# Mutating an antibody Fv against primosomal replication protein N

Target, primosomal replication protein N: MNCNQVVLTGRIAEMDALRYTPAGLPLMAFRIGHVSEQIEAGFKRKVECEIPAIAMGDPAQIVAGWKAGDSIKAAGFLARKSQHSQQLVLHLNRIELIEKG

Starting Fv, with each chain numbered sequentially: VH: QVQLVESGGGVVRPGRSLRLSCAASGFTFSGYHMNWVRQAPGKGLEWVAYIRHDGNEKYYRDSVKGRFTISRDDSKNTLYLQMNSLRTEDTAVYYCARGQFESEYYSYYEGRKVVWGLGTTVTVSS VL: DIVMTQSPLSLSVTPGEPASISCRSSQSLEEDYDLILLDWYLQKPGHSPQLLIYLGSNRASGVPDRFSGSGSGTEYTLKISRVEAEDVGVYYCMQSLEFPLTFGQGTKLEIK

All structures and binding outcomes here come from prediction rather than experiment.

## Candidate 1: heavy-chain p.Glu104Lys

Heavy-chain Glu104, in CDR-H3, only grazes target Gln61. Reversing its charge with lysine is expected to help, and this candidate becomes the running best. Lys104 stays just as peripheral, but heavy-chain Ser103 gains a hydrogen bond to the backbone of target Gly24, so the benefit may come from how the loop settles.

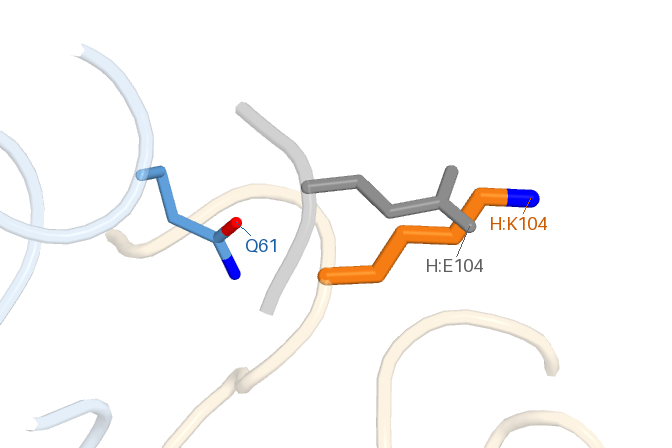
Heavy-chain p.Glu104Lys near target Gln61, with the old side chain gray, the new one orange and target residues blue. The close-ups each come from a single predicted structure, whose polar contacts are dashed; the discussion ignores those that don't recur across predictions.

## Candidate 2: light-chain p.Asp34Gly/p.Leu35Asp

In CDR-L1, Asp34 skims target Ala79, Arg80 and Lys81, while Leu35 rests against target Leu27 and Met56. With glycine and aspartate in their places, predicted binding is greatly reduced, and the running best stands. No reliable pose emerges. Putting charge against a hydrophobic patch is a plausible cause, though either mutation could contribute.

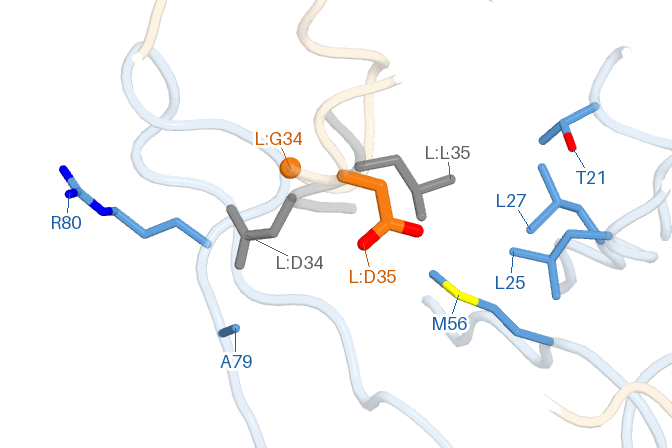
Light-chain p.Asp34Gly/p.Leu35Asp overlaid on the earlier pose, with target Leu27, Met56, Ala79 and Arg80.

## Candidate 3: light-chain p.Leu35Asn

Here Leu35 alone changes, offering target Leu27 and Met56 a neutral amide. The candidate is predicted to bind far worse and is dropped. It cannot be placed confidently on the target, which suggests that losing the hydrophobic side chain is costly even without added charge.

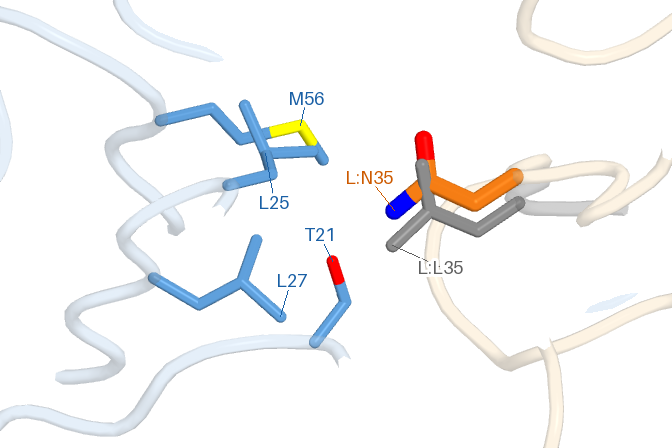
Light-chain p.Leu35Asn with target Thr21, Leu25, Leu27 and Met56.

## Candidate 4: heavy-chain p.Ser103Trp / light-chain p.Tyr33Gln

Heavy-chain Ser103 contacts target Tyr20 and hydrogen-bonds with Gly24 and Gln61. Light-chain Tyr33 lies against target Ile54, Met56, Val89 and Lys81, sharing a backbone hydrogen bond with that lysine. The pair is predicted to be very damaging and is discarded. No dependable pose results; tryptophan may crowd its site, or glutamine may cover too little hydrophobic surface.

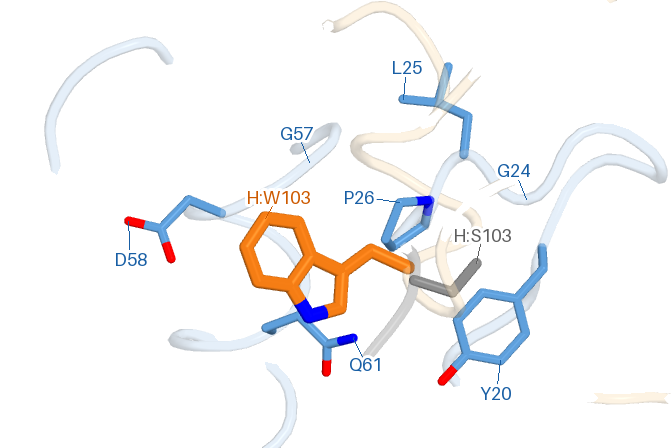
Heavy-chain p.Ser103Trp overlaid on the earlier pose, with target residues including Tyr20, Gly24 and Gln61.

## Candidate 5: light-chain p.Phe99Gly

Phe99 of CDR-L3 sits against target Pro22. Removing its side chain is expected to hurt badly, so phenylalanine stays. Glycine hardly reaches the proline, and heavy-chain Gln100 loses its packing against target Ala23. Aromatic rings pair well with proline, and losing that fit probably explains the cost.

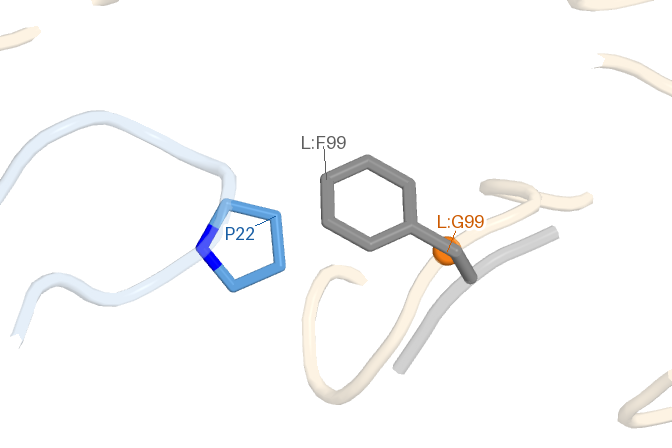
Light-chain p.Phe99Gly beside target Pro22.

## Candidate 6: heavy-chain p.Tyr106Asp

Tyr106 of CDR-H3 leans on target Gly57 and Asp58. With aspartate there, predicted binding is essentially unchanged, and the running best is retained. Asp106 lies near the like charge of target Asp58 without evident penalty, suggesting a permissive position.

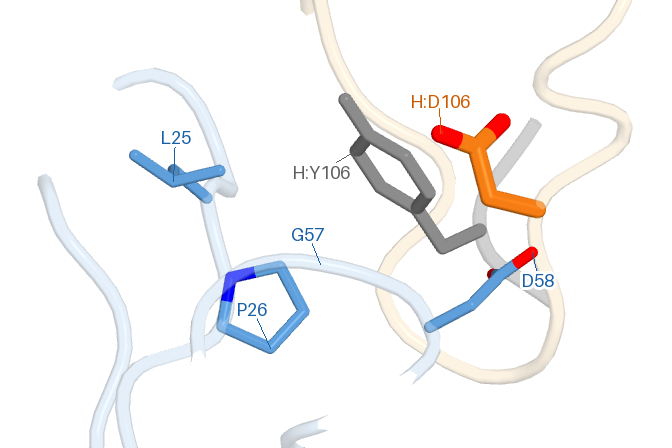
Heavy-chain p.Tyr106Asp with target Leu25, Pro26, Gly57 and Asp58.

## Candidate 7: heavy-chain p.His33Asn/p.Ser103Gln

His33 of CDR-H1 contacts target Tyr20 and Gly24, as does heavy-chain Ser103. The double mutant is predicted to bind worse and is set aside. Gln103 preserves serine's hydrogen bonds, but Asn33 only brushes target Gly24. Heavy-chain His53 also loses contact with target Tyr20, and CDR-H3 loosens around target Ala23. The missing histidine ring may be responsible, although neither mutation is isolated.

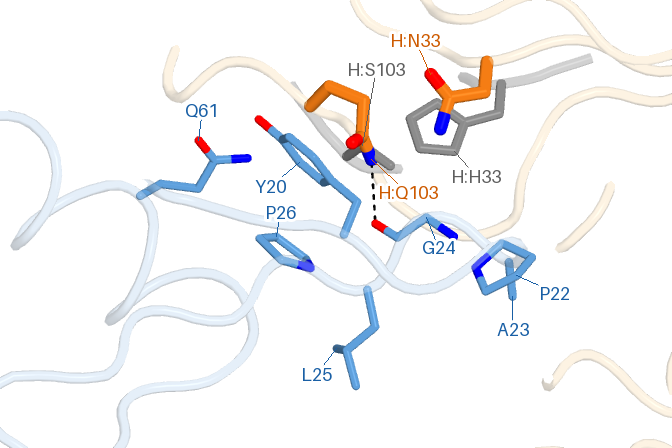
Heavy-chain p.His33Asn/p.Ser103Gln with target residues including Tyr20, Ala23, Gly24 and Gln61.

## Candidate 8: heavy-chain p.His33Tyr / light-chain p.Tyr33Ser

One mutation enlarges the heavy-chain ring beside target Tyr20 and Gly24; the other removes the light-chain ring covering target Ile54, Met56 and Val89. Predicted binding is sharply reduced, and neither is kept. With no trustworthy pose, the cause is uncertain, but candidate 4 also replaces light-chain Tyr33 with a smaller polar residue.

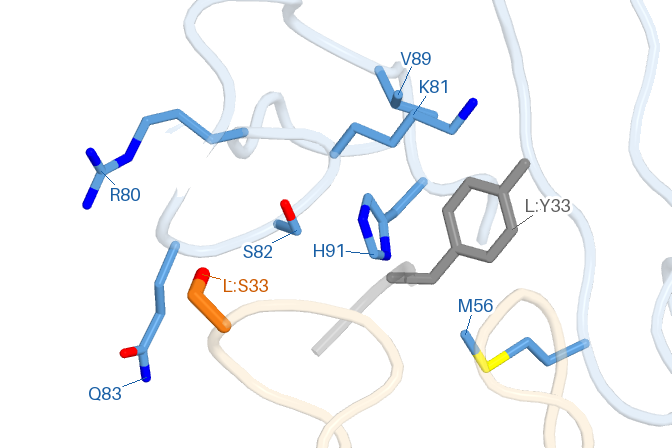
Light-chain p.Tyr33Ser overlaid on the earlier pose, with target residues including Met56, Lys81 and Val89.

## Candidate 9: heavy-chain p.Tyr106Asp / light-chain p.Ser96Thr

Aspartate again replaces the tyrosine beside target Gly57 and Asp58, while Ser96 of CDR-L3, which skims target Pro22, gains a methyl group. The combination is predicted to be tolerated, leaving the running best in place. Asp106 makes no consistent contact, and Thr96 meets target Ala23. Lost CDR-H3 contacts with target Ala23 and Gly24 may offset that gain.

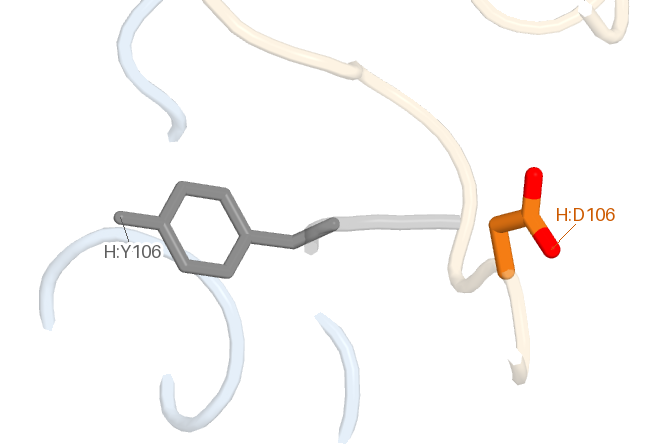
Heavy-chain p.Tyr106Asp, with the old binder overlaid on the new pose and no target residue near enough to draw.

## Candidate 10: light-chain p.Tyr33Trp/p.Leu35Met

Tyr33 and Leu35 together cover target Leu27, Ile54, Met56 and Val89, and both replacements are hydrophobic. They are expected to hurt severely and are not adopted. Trp33 adds target Ala29 and His91 but loses packing against Lys81, while Met35 keeps leucine's partners. Heavy-chain Gln100 loses packing against target Ala23. These contacts hardly explain so large an effect; precise shape may matter.

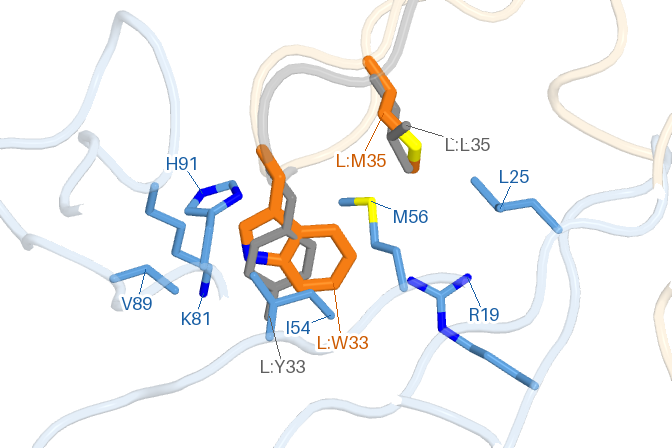
Light-chain p.Tyr33Trp/p.Leu35Met with target residues including Ile54, Met56, Lys81, Val89 and His91.

## Candidate 11: heavy-chain p.Gly99Ala / light-chain p.Asp34Gly

Gly99 of CDR-H3 just reaches target Ala23, and light-chain Asp34 grazes target Ala79, Arg80 and Lys81. Predicted binding is improved, and both mutations join p.Glu104Lys in the running best. Ala99 now nestles against target Ala23, heavy-chain Gln100 gives up its packing there, and Gly34 merely skims target Lys81. The added methyl may fill a gap, or glycine may relax CDR-L1; their effects cannot be separated.

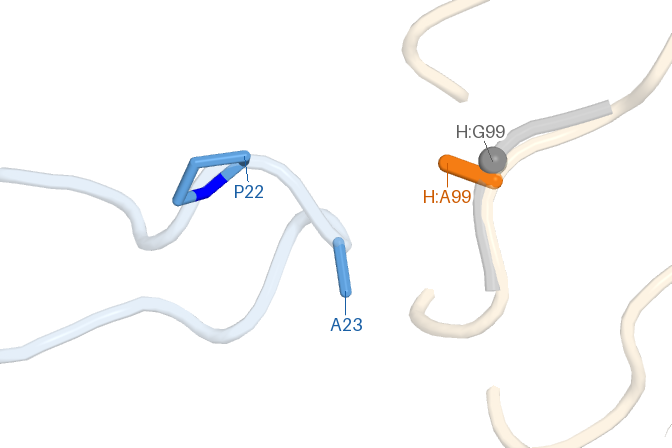
Heavy-chain p.Gly99Ala beside target Pro22 and Ala23.

## Candidate 12: heavy-chain p.Tyr106Asp / light-chain p.Asp32Tyr

Heavy-chain Tyr106 now contacts target Asp58 and Ile62, while Asp32 of CDR-L1 forms a salt bridge with target Lys81. This candidate is predicted to bind worse and is dropped. Asp106 scarcely reaches target Asp58. Tyr32 trades the salt bridge for a hydrogen bond, and light-chain Tyr33 loses its backbone bond to the same lysine. Since p.Tyr106Asp is tolerated in earlier candidates, p.Asp32Tyr is the likelier cause.

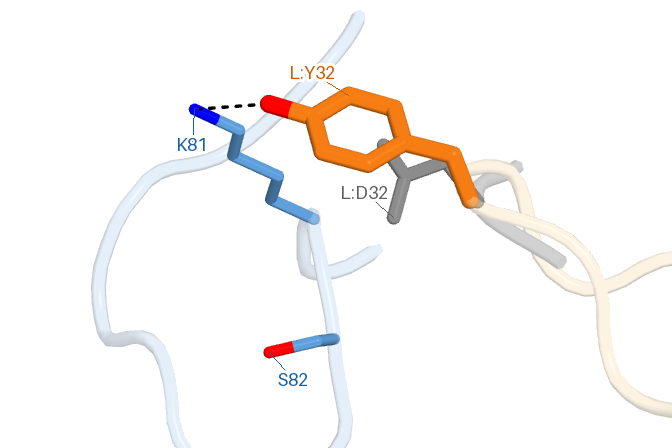
Light-chain p.Asp32Tyr with target Lys81 and Ser82.

## Candidate 13: heavy-chain p.Gln100Ala

Gln100 of CDR-H3 shares a backbone hydrogen bond with target Ala23. Trimming it to alanine is predicted to be damaging, so glutamine remains. The bond survives, leaving the result unexplained by contacts.

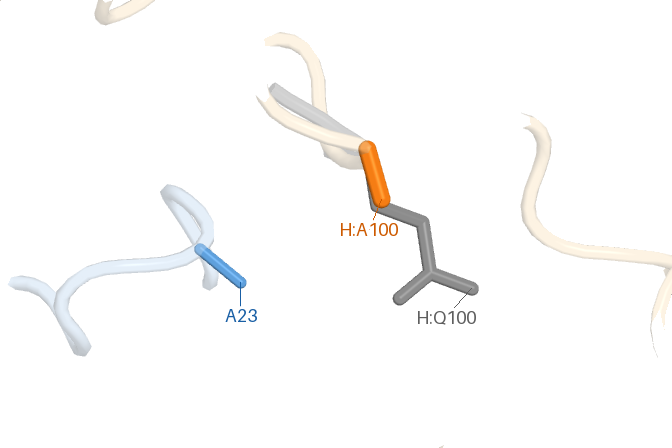
Heavy-chain p.Gln100Ala beside target Ala23.

## Candidate 14: heavy-chain p.Phe101Val

Phe101 of CDR-H3 spans target Ala23, Gly24 and Leu25. With valine, predicted binding is much reduced, and the running best holds. Val101 retains a backbone bond to target Ala23 but misses Leu25. The ring's reach seems important, even though light-chain Leu35 picks up target Leu25 and heavy-chain Tyr106 picks up target Pro26.

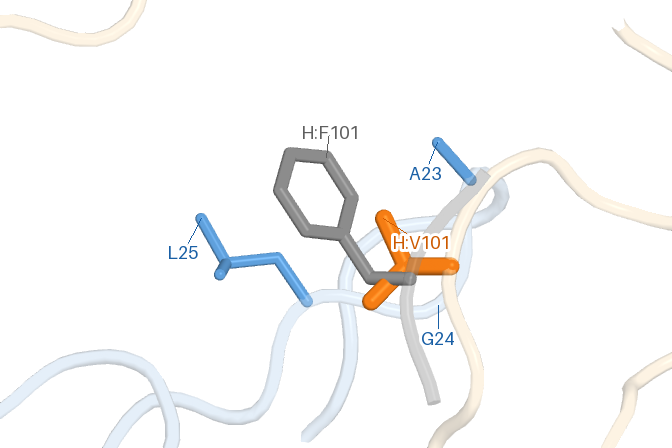
Heavy-chain p.Phe101Val with target Ala23, Gly24 and Leu25.

## Candidate 15: light-chain p.Ser96Thr

Ser96, at the edge of target Pro22, now changes alone. Threonine is expected neither to help nor to hurt, and is not carried forward. Its contact with the proline remains marginal, probably too slight to matter.

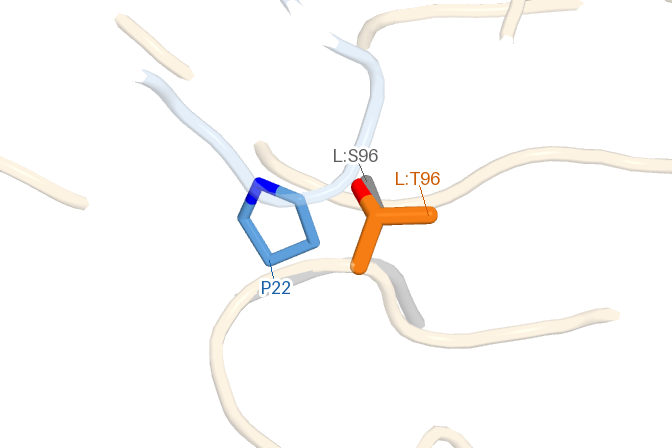
Light-chain p.Ser96Thr near target Pro22.

## Candidate 16: light-chain p.Gly56Ala

Gly56 of CDR-L2 has no consistent target contact. Alanine leaves predicted binding about the same, so the running best stands. Ala56 also stays clear of the target, and new contacts from heavy-chain His33 to target Thr21 and Pro22, and from heavy-chain Ser103 to target Gly24, bring no evident benefit.

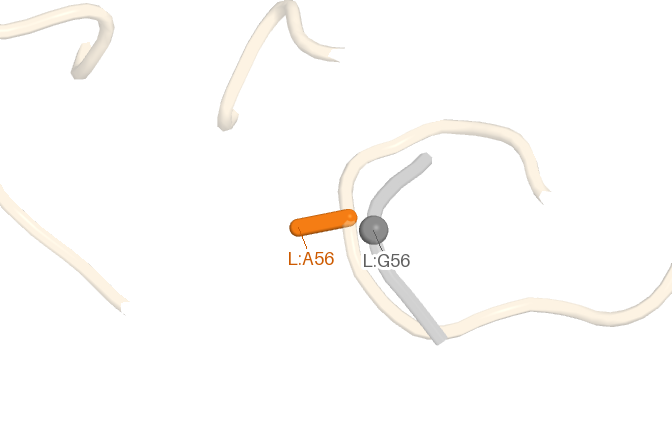
Light-chain p.Gly56Ala, with no target residue near enough to draw.

## The resulting design

The overall best is candidate 11, carrying heavy-chain p.Gly99Ala/p.Glu104Lys and light-chain p.Asp34Gly. It is predicted to bind far better than the starting Fv, with moderate confidence in the modelled interface.

Final sequence: VH: QVQLVESGGGVVRPGRSLRLSCAASGFTFSGYHMNWVRQAPGKGLEWVAYIRHDGNEKYYRDSVKGRFTISRDDSKNTLYLQMNSLRTEDTAVYYCARAQFESKYYSYYEGRKVVWGLGTTVTVSS VL: DIVMTQSPLSLSVTPGEPASISCRSSQSLEEDYGLILLDWYLQKPGHSPQLLIYLGSNRASGVPDRFSGSGSGTEYTLKISRVEAEDVGVYYCMQSLEFPLTFGQGTKLEIK

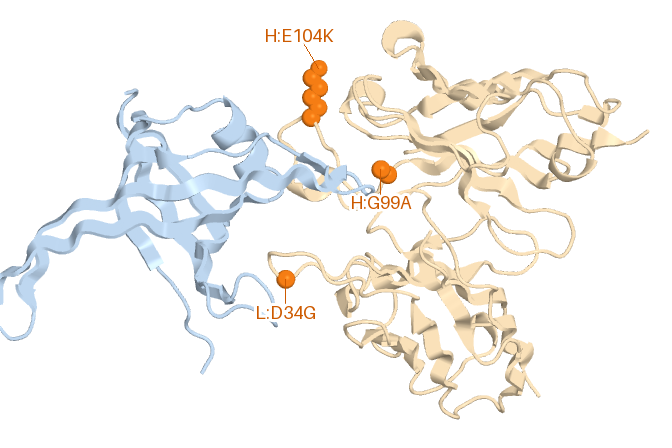
The final complex, with the target pale blue, the binder pale orange and side chains that differ from the start as orange spheres.

## What this target wants from a binder

The predictions favor a close fit around target Tyr20 to Leu25. That means aromatic rings at heavy-chain Phe101 and light-chain Phe99, glutamine at heavy-chain 100, probably heavy-chain His33, and hydrogen bonds from CDR-H3 to the target backbone.

On the target's hydrophobic patch of Leu27, Ile54, Met56 and Val89, they favor light-chain Leu35 and probably Tyr33, which is only ever changed alongside another residue. Light-chain Asp32 appears to be the preferred partner for target Lys81.

Predicted gains come from positions that start with marginal contact: lysine at heavy-chain 104, and alanine at heavy-chain 99 together with glycine at light-chain 34. The predictions argue against shrinking either phenylalanine, placing polar side chains on the hydrophobic patch, or assuming that similar hydrophobic residues are interchangeable there.